The first thing to notice at this site is a phenylalanine: a large, greasy aromatic ring on a helix of the target, with room around it for side chains from more than one part of a binder. The target is a phosphoribosyltransferase from Rhodococcus, one of a family of enzymes that handle phosphorylated ribose.

Target sequence: MAERIGANGFSPQYIVAIQYGAFVPAAELAKHFRVPVLHVEVTLMSSGDVPVCTGVELRFDKELVAHSQIIVVDNTITTGKTLKMTLDEIGKVDGVDLVSCVVHRPSLNTPNYGSPDHLLFVSKKRVSPLLR

The binder is a 72-residue minibinder, built from helices joined by short loops.

Starting binder sequence: MSIIEMVKDFAERVEEMSDEEIKQRLDELAETMKAQGMDVFAEVVQMMRGPPDKSDLKEFLQSLEYFLEQEQ

This is the structural model for those sequences.
Amino acid sequence: MAERIGANGFSPQYIVAIQYGAFVPAAELAKHFRVPVLHVEVTLMSSGDVPVCTGVELRFDKELVAHSQIIVVDNTITTGKTLKMTLDEIGKVDGVDLVSCVVHRPSLNTPNYGSPDHLLFVSKKRVSPLLR
Amino acid sequence: MSIIEMVKDFAERVEEMSDEEIKQRLDELAETMKAQGMDVFAEVVQMMRGPPDKSDLKEFLQSLEYFLEQEQ
Repeated sequence: MAERIGANGFSPQYIVAIQYGAFVPAAELAKHFRVPVLHVEVTLMSSGDVPVCTGVELRFDKELVAHSQIIVVDNTITTGKTLKMTLDEIGKVDGVDLVSCVVHRPSLNTPNYGSPDHLLFVSKKRVSPLLR
Repeated sequence: MSIIEMVKDFAERVEEMSDEEIKQRLDELAETMKAQGMDVFAEVVQMMRGPPDKSDLKEFLQSLEYFLEQEQ
């Protein structure tokens, strides 16, 4: 998992985990890069088969990450809205350089709001944080 | 008791636990992880103190169990 990001020459100073599904993969990345984990709280509204993100809240001071390289991690992507809203919010901070990583995309989903920089798996079912 | 055994037991019993029991088990797990040099995972475990609903917590614990088994 982390080797692909490191091979591209990216050296993050923080791992930002989207609550809660990203916490184990975020810990793996943070151990590899030897950097802290921060997190984002999301608000989801479900009116169909797929929850839709309606809000994100950064659970850290924005000034902490100014002029930093950051990996943003989520476990699953469907429409891409959660990831897009998170990247947009963190991107407001001066000088940040963002890379996004998602563990899993269900094969029937098209992320119309945008795709992550790194996607590990495409599958029909949720898989524990397998990094194969 | 190993960290893997602590996580497995926690995941099996979480649906029976009160919020206070959950917080105590998270604290015990994090302290054991710190004692064994797993500071990053201890921090992530402490982030679960909110706590999420029990299904999200159980998924987290099962994911953590799976990860720890791969490290053996």

None of the binders discussed here was ever made or tested; their structures and their effects on binding are all computed.

That phenylalanine is the target's F23. Near it on the target's helices lie V24, A27, E28, A30 and K31, with V37 and H39 on strands and Y20 and G21 in a loop. The site is thus a greasy patch with a charged edge, where E28 is acidic and K31 basic. In the starting model, the binder's helix 3 met the patch with V40, F41, V44, M47 and M48, of which the last three touched F23. Helix 4 added F60, also against F23, together with S63, L64 and F67 around V24, and Y66 further out against S128 and L130. Between the two helices, P52 in the loop rested on Y20. Each variant below was built on the best design so far, called the template.

The first variant carried one change, Y66D, on helix 4. Following Y66D, the modelled complex showed improved binding. Y66 had rested on the target's S128 and L130, while D66 had no lasting contact with the target at all. The contacts therefore don't explain the gain; they show only that the tyrosine's contacts there could be given up. Y66D was carried forward.

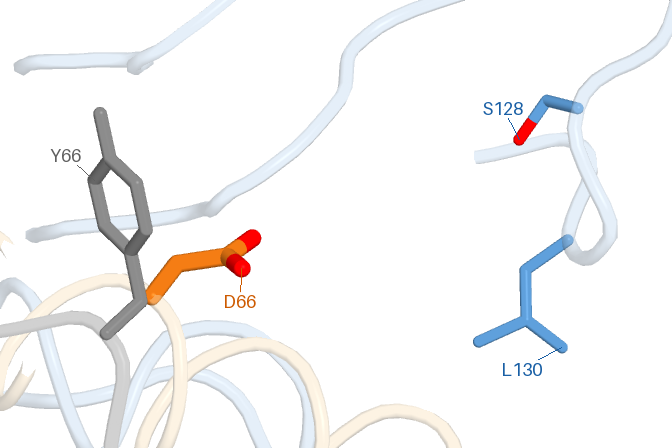
Close-up of Y66D, with the old side chain in gray, the new one in orange and the target's S128 and L130 in blue. These views use one predicted model apiece and draw its polar contacts as dashes; some don't hold up in repeat predictions, and the text doesn't count them.

The next variant joined two changes on helix 4, S63D + F67Y. Flag on S63D + F67Y: possible affinity gain, by prediction. D63 stayed against the target's V24, as S63 had. F67 had touched V24 and E28; Y67 kept E28, let go of V24 and formed a hydrogen bond to K31. A polar hydroxyl suits a charged neighbor, so this bond may have helped, but the two changes came together and neither can be credited alone. Both entered the template.

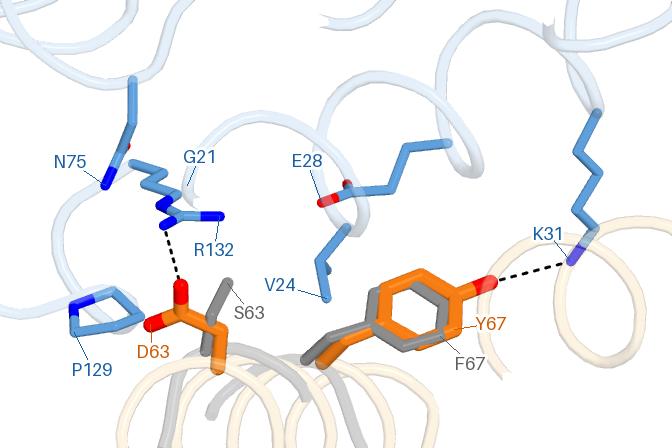
Close-up of F67Y and S63D, with the target's V24, E28 and K31 among the residues drawn.

P52L + D63P came next, one change in the loop and one on helix 4. Introduced into this binder, the pair was predicted to be a setback for binding. L52 still touched the target's Y20 and P63 still touched V24, so neither site lost its partner. Elsewhere, F41 lost its contact with E28. One possible reason is that P63 gave up the aspartate's charge, though the contacts don't settle it. The template stayed as it was.

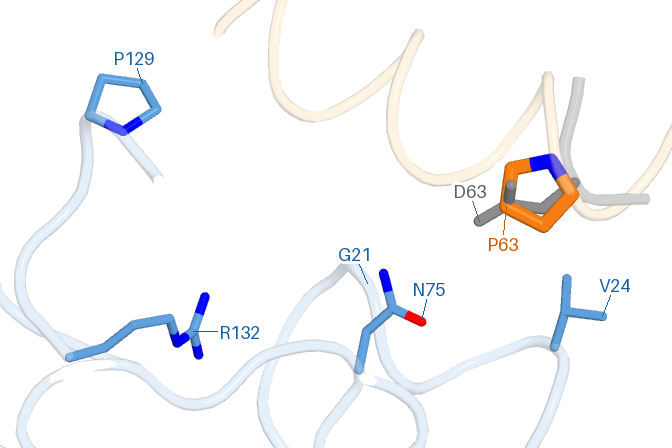
Close-up of D63P, with the target's V24, N75 and R132 among the residues drawn.

The following variant was M47L + E59N, on helix 3 and helix 4. Against the target, the M47L + E59N form was predicted to perform better than the template. M47 had reached the target's F23, V37 and H39; L47 kept F23 and H39 but not V37. E59 had only grazed N75 and R126, and N59 had no steady contact. Leucine is as greasy as this spot seems to ask, which fits the result, but the gain belongs to the pair. Both changes were kept.

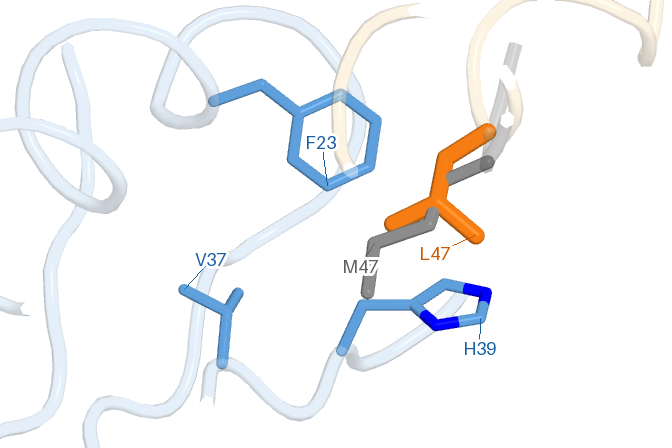
Close-up of M47L, with the target's F23, V37 and H39.

Two positions on helix 3 changed next, in F41P + L47T. Scored by computation, the F41P + L47T variant drew a strongly detrimental verdict. In the template, F41 lay on the target's A27 and E28, and L47 on F23 and H39. For the variant, the model gave no binding arrangement that could be trusted, so the new contacts can't be read. Both changes removed large greasy side chains from a greasy patch, a likely reason for the loss, but the pair doesn't say which mattered more. The template stood.

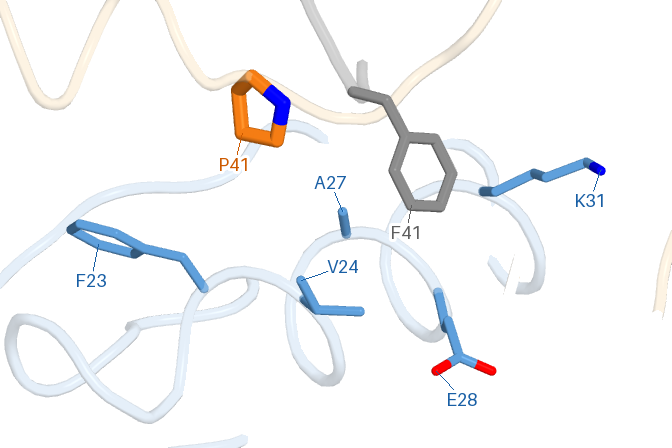
Close-up of F41P, with the variant laid onto the earlier design's pose and the target's F23, A27 and E28 among the residues drawn.

M48I + D66V paired a change on helix 3 with one on helix 4. Following M48I + D66V, the predicted complex showed impaired binding. I48 kept both of M48's partners, the target's Y20 and F23, and V66 only brushed S128. The whole binder shifted, however. V40 gained K31, E43 gained a hydrogen bond to the backbone of V37, and L47 gained V37; in exchange, F41 lost E28, D63 lost V24 and Y67 lost its hydrogen bond to K31. The losses at the charged edge may have outweighed the gains. Neither change was kept.

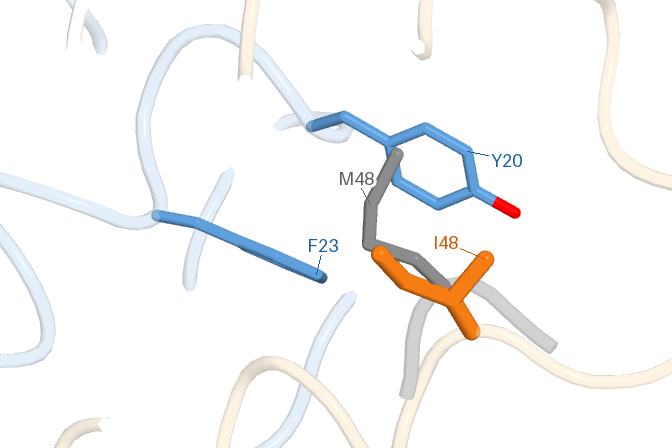
Close-up of M48I, with the old binder laid onto the new pose and the target's Y20 and F23.

Position 66 was then changed by itself, with D66A. Flag on D66A: possible no-op for affinity, as modelled. D66 had no steady partner; A66 lightly met the target's S128 and L130, while N59 picked up R126 and D63 picked up P129. These extra contacts brought no predicted benefit, so the aspartate's charge is probably not essential here. The template kept D66.

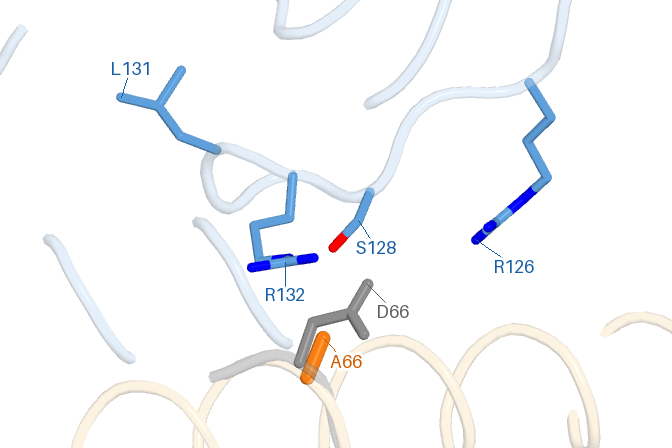
Close-up of D66A, with the target's R126, S128, L131 and R132.

The next variant, P52M + Q70E, changed the loop and the far part of helix 4. Introduced into this binder, the pair was predicted to be a severe setback for binding. M52 still touched the target's Y20, as P52 had, and neither Q70 nor E70 had a steady contact. P51 gained a hydrogen bond from its backbone to Y20, and Y67 gained V24. What disappeared was the salt bridge between the binder's E71 and the target's K31. Losing that pairing of opposite charges may account for part of the drop, but not certainly. The template was unchanged.

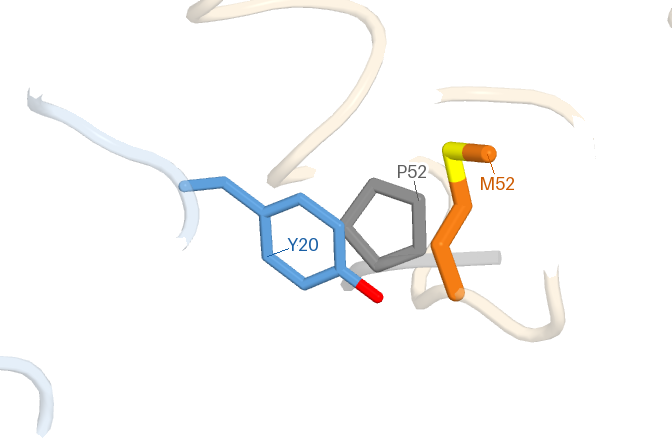
Close-up of P52M, with the target's Y20.

F41G + Y67W placed one change on each of helices 3 and 4. Against the target, the F41G + Y67W form was predicted to perform worse than the template. F41 had covered the target's A27 and E28, and G41 held nothing steadily. W67 spread over V24, A27, E28 and L130 but gave up the tyrosine's hydrogen bond to K31. Glycine has no side chain to offer a greasy surface, so the emptied spot at 41 is a likely part of the cost; the tryptophan's share can't be separated. The template stayed.

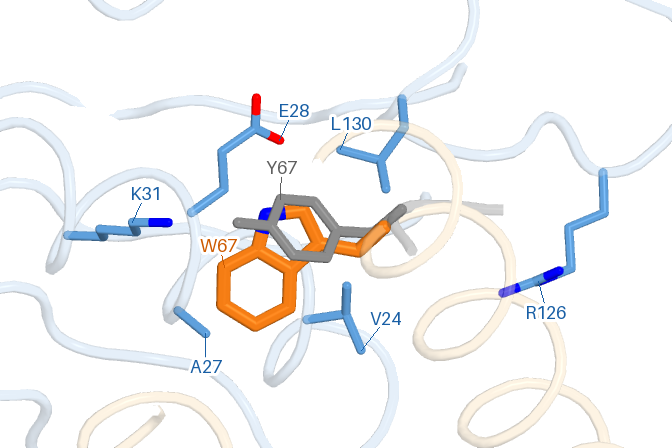
Close-up of Y67W, with the target's V24, E28, K31 and L130 among the residues drawn.

E43Q + D56E followed, one change on helix 3 and one on helix 4. Scored by computation, the E43Q + D56E variant received a beneficial verdict. E43 had only grazed the target's V37, whereas the side chain of Q43 formed a hydrogen bond to that residue's backbone. E56, like D56 before it, lightly touched Y20. An uncharged polar side chain suits a backbone partner, which may explain the gain, though D56E was present too. Both changes joined the template.

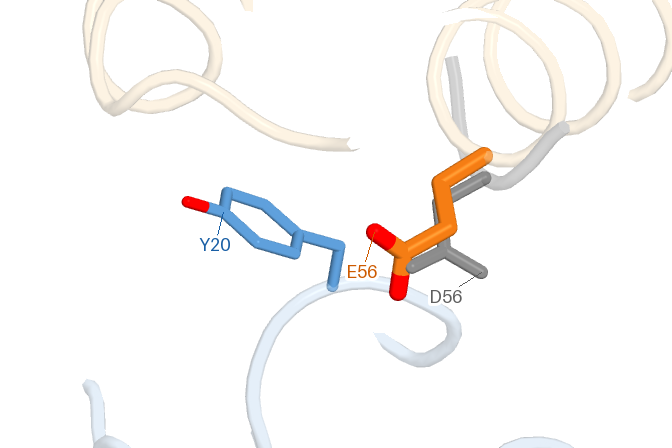
Close-up of D56E, with the target's Y20.

L47P was a single change on helix 3. Following L47P, the modelled complex showed badly impaired binding. L47 had sat on the target's F23 and H39; with P47, the model again offered no arrangement reliable enough to read contacts from. Proline is smaller than leucine and disrupts helices, a likely reason for the collapse. The template kept L47.

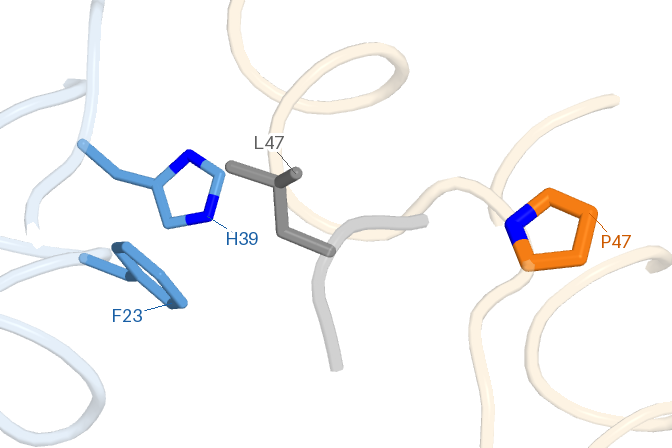
Close-up of L47P, with the variant laid onto the earlier design's pose and the target's F23 and H39.

P52K + Y67A changed the loop and helix 4 together. Flag on P52K + Y67A: possible affinity loss, again by prediction. K52 still lay against the target's Y20. A67 kept a contact with E28, but without a hydroxyl it could not keep the hydrogen bond to K31. The lost ring and the lost polar group may both have counted, and K52 may have added its own cost. The template was retained.

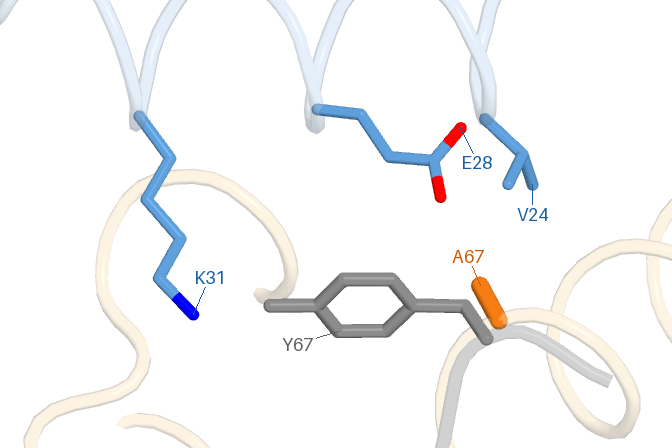
Close-up of Y67A, with the target's V24, E28 and K31.

The next variant, P51V + Y67F, changed the same two regions. Introduced into this binder, the pair was predicted to be a neutral change for binding. V51 kept its backbone hydrogen bond to the target's Y20 and added side-chain contact with it, and G50 gained a backbone hydrogen bond to the same residue. F67 held E28 but lost the bond to K31. The gains at Y20 may have offset that loss, or the bond may matter little; the pair can't tell us which. The template did not change.

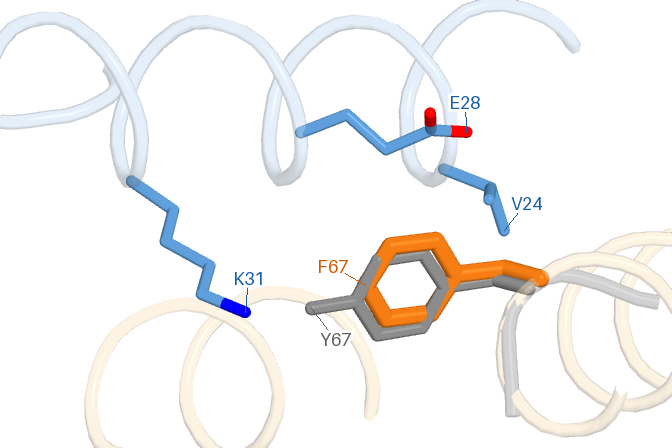
Close-up of Y67F, with the target's V24, E28 and K31.

P52F tested the loop position alone. Against the target, the P52F form was predicted to perform far worse than the template. F52 still touched the target's Y20, and E56 now touched it as well, so the contacts don't explain the fall. The ring may simply be too large for this spot. P52 stayed in the template.

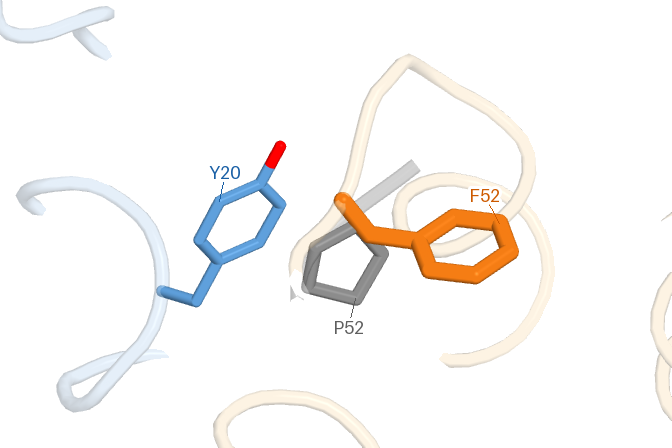
Close-up of P52F, with the target's Y20.

V44I was a small change in the middle of helix 3. Scored by computation, the V44I variant earned an inconsequential verdict. V44 had touched the target's F23 and A27, and I44 touched both and added V24. The two side chains are alike in greasiness and close in size, which fits the lack of effect. V44 was kept.

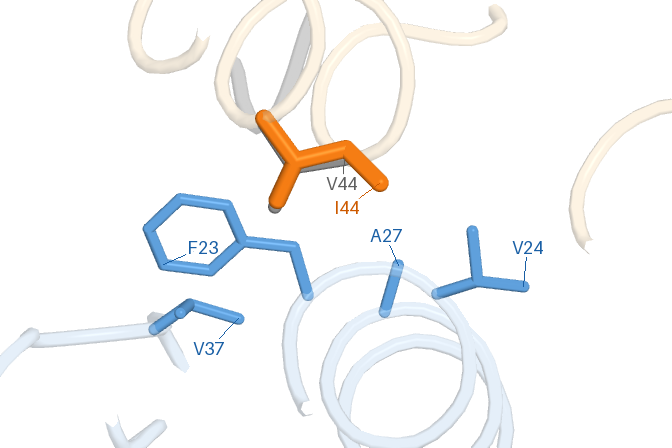
Close-up of V44I, with the target's F23, V24, A27 and V37.

L47T returned to position 47 on helix 3, this time alone. Following L47T, the predicted complex showed severely impaired binding. T47 kept the target's F23 but lost H39. Away from the change, V44 lost A27 and E71 lost its salt bridge with K31. Threonine is smaller and more polar than leucine, so it probably fills this greasy spot poorly. The template held.

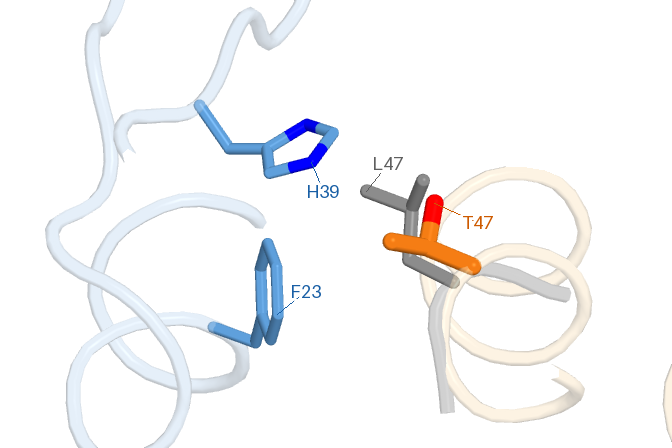
Close-up of L47T, with the target's F23 and H39.

The best design overall was therefore the template that had stood since E43Q + D56E. It differs from the start by E43Q, M47L, D56E, E59N, S63D, Y66D and F67Y, and it was predicted to bind far better than the starting design.

Final binder sequence: MSIIEMVKDFAERVEEMSDEEIKQRLDELAETMKAQGMDVFAQVVQLMRGPPDKSELKNFLQDLEDYLEQEQ

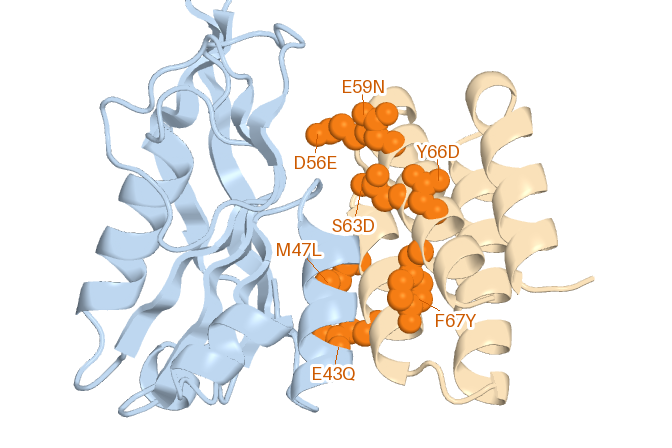
The whole final complex, with the target in pale blue, the binder in pale orange and the side chains that differ from the start as orange spheres.

What does this target want from a binder? The predictions favor a greasy face on helix 3, set against F23 and A27. Position 47 is the clearest case: leucine served well there, while threonine and proline were each heavily penalized on their own. Position 44 accepted valine or isoleucine equally. F41 and M48 look worth keeping, but their replacements were only ever tried alongside other changes. V40 and F60 also line the patch and were never varied.

Around that greasy center, the predictions favor well-placed polar groups. Glutamine at 43 can bond to the backbone of V37, although its gain was shared with D56E. An aromatic residue at 67 seems to suit the edge by E28 and K31. Tyrosine adds a hydrogen bond to K31, yet phenylalanine, tried with P51V, came out level. E71 pairs with K31 through opposite charges, and that salt bridge was missing from two of the variants with large predicted losses.

In the loop, proline at 52 is the favored choice against Y20. Phenylalanine alone was strongly disfavored, and leucine, methionine and lysine all appeared in variants that fell behind. At 66, aspartate outperformed tyrosine and alanine matched it, so there is little reason to chase contacts there. The things to avoid are small or polar side chains at 47, proline within helix 3, and bulk in place of P52. The broader lesson is that a kept or added contact did not guarantee a better predicted result.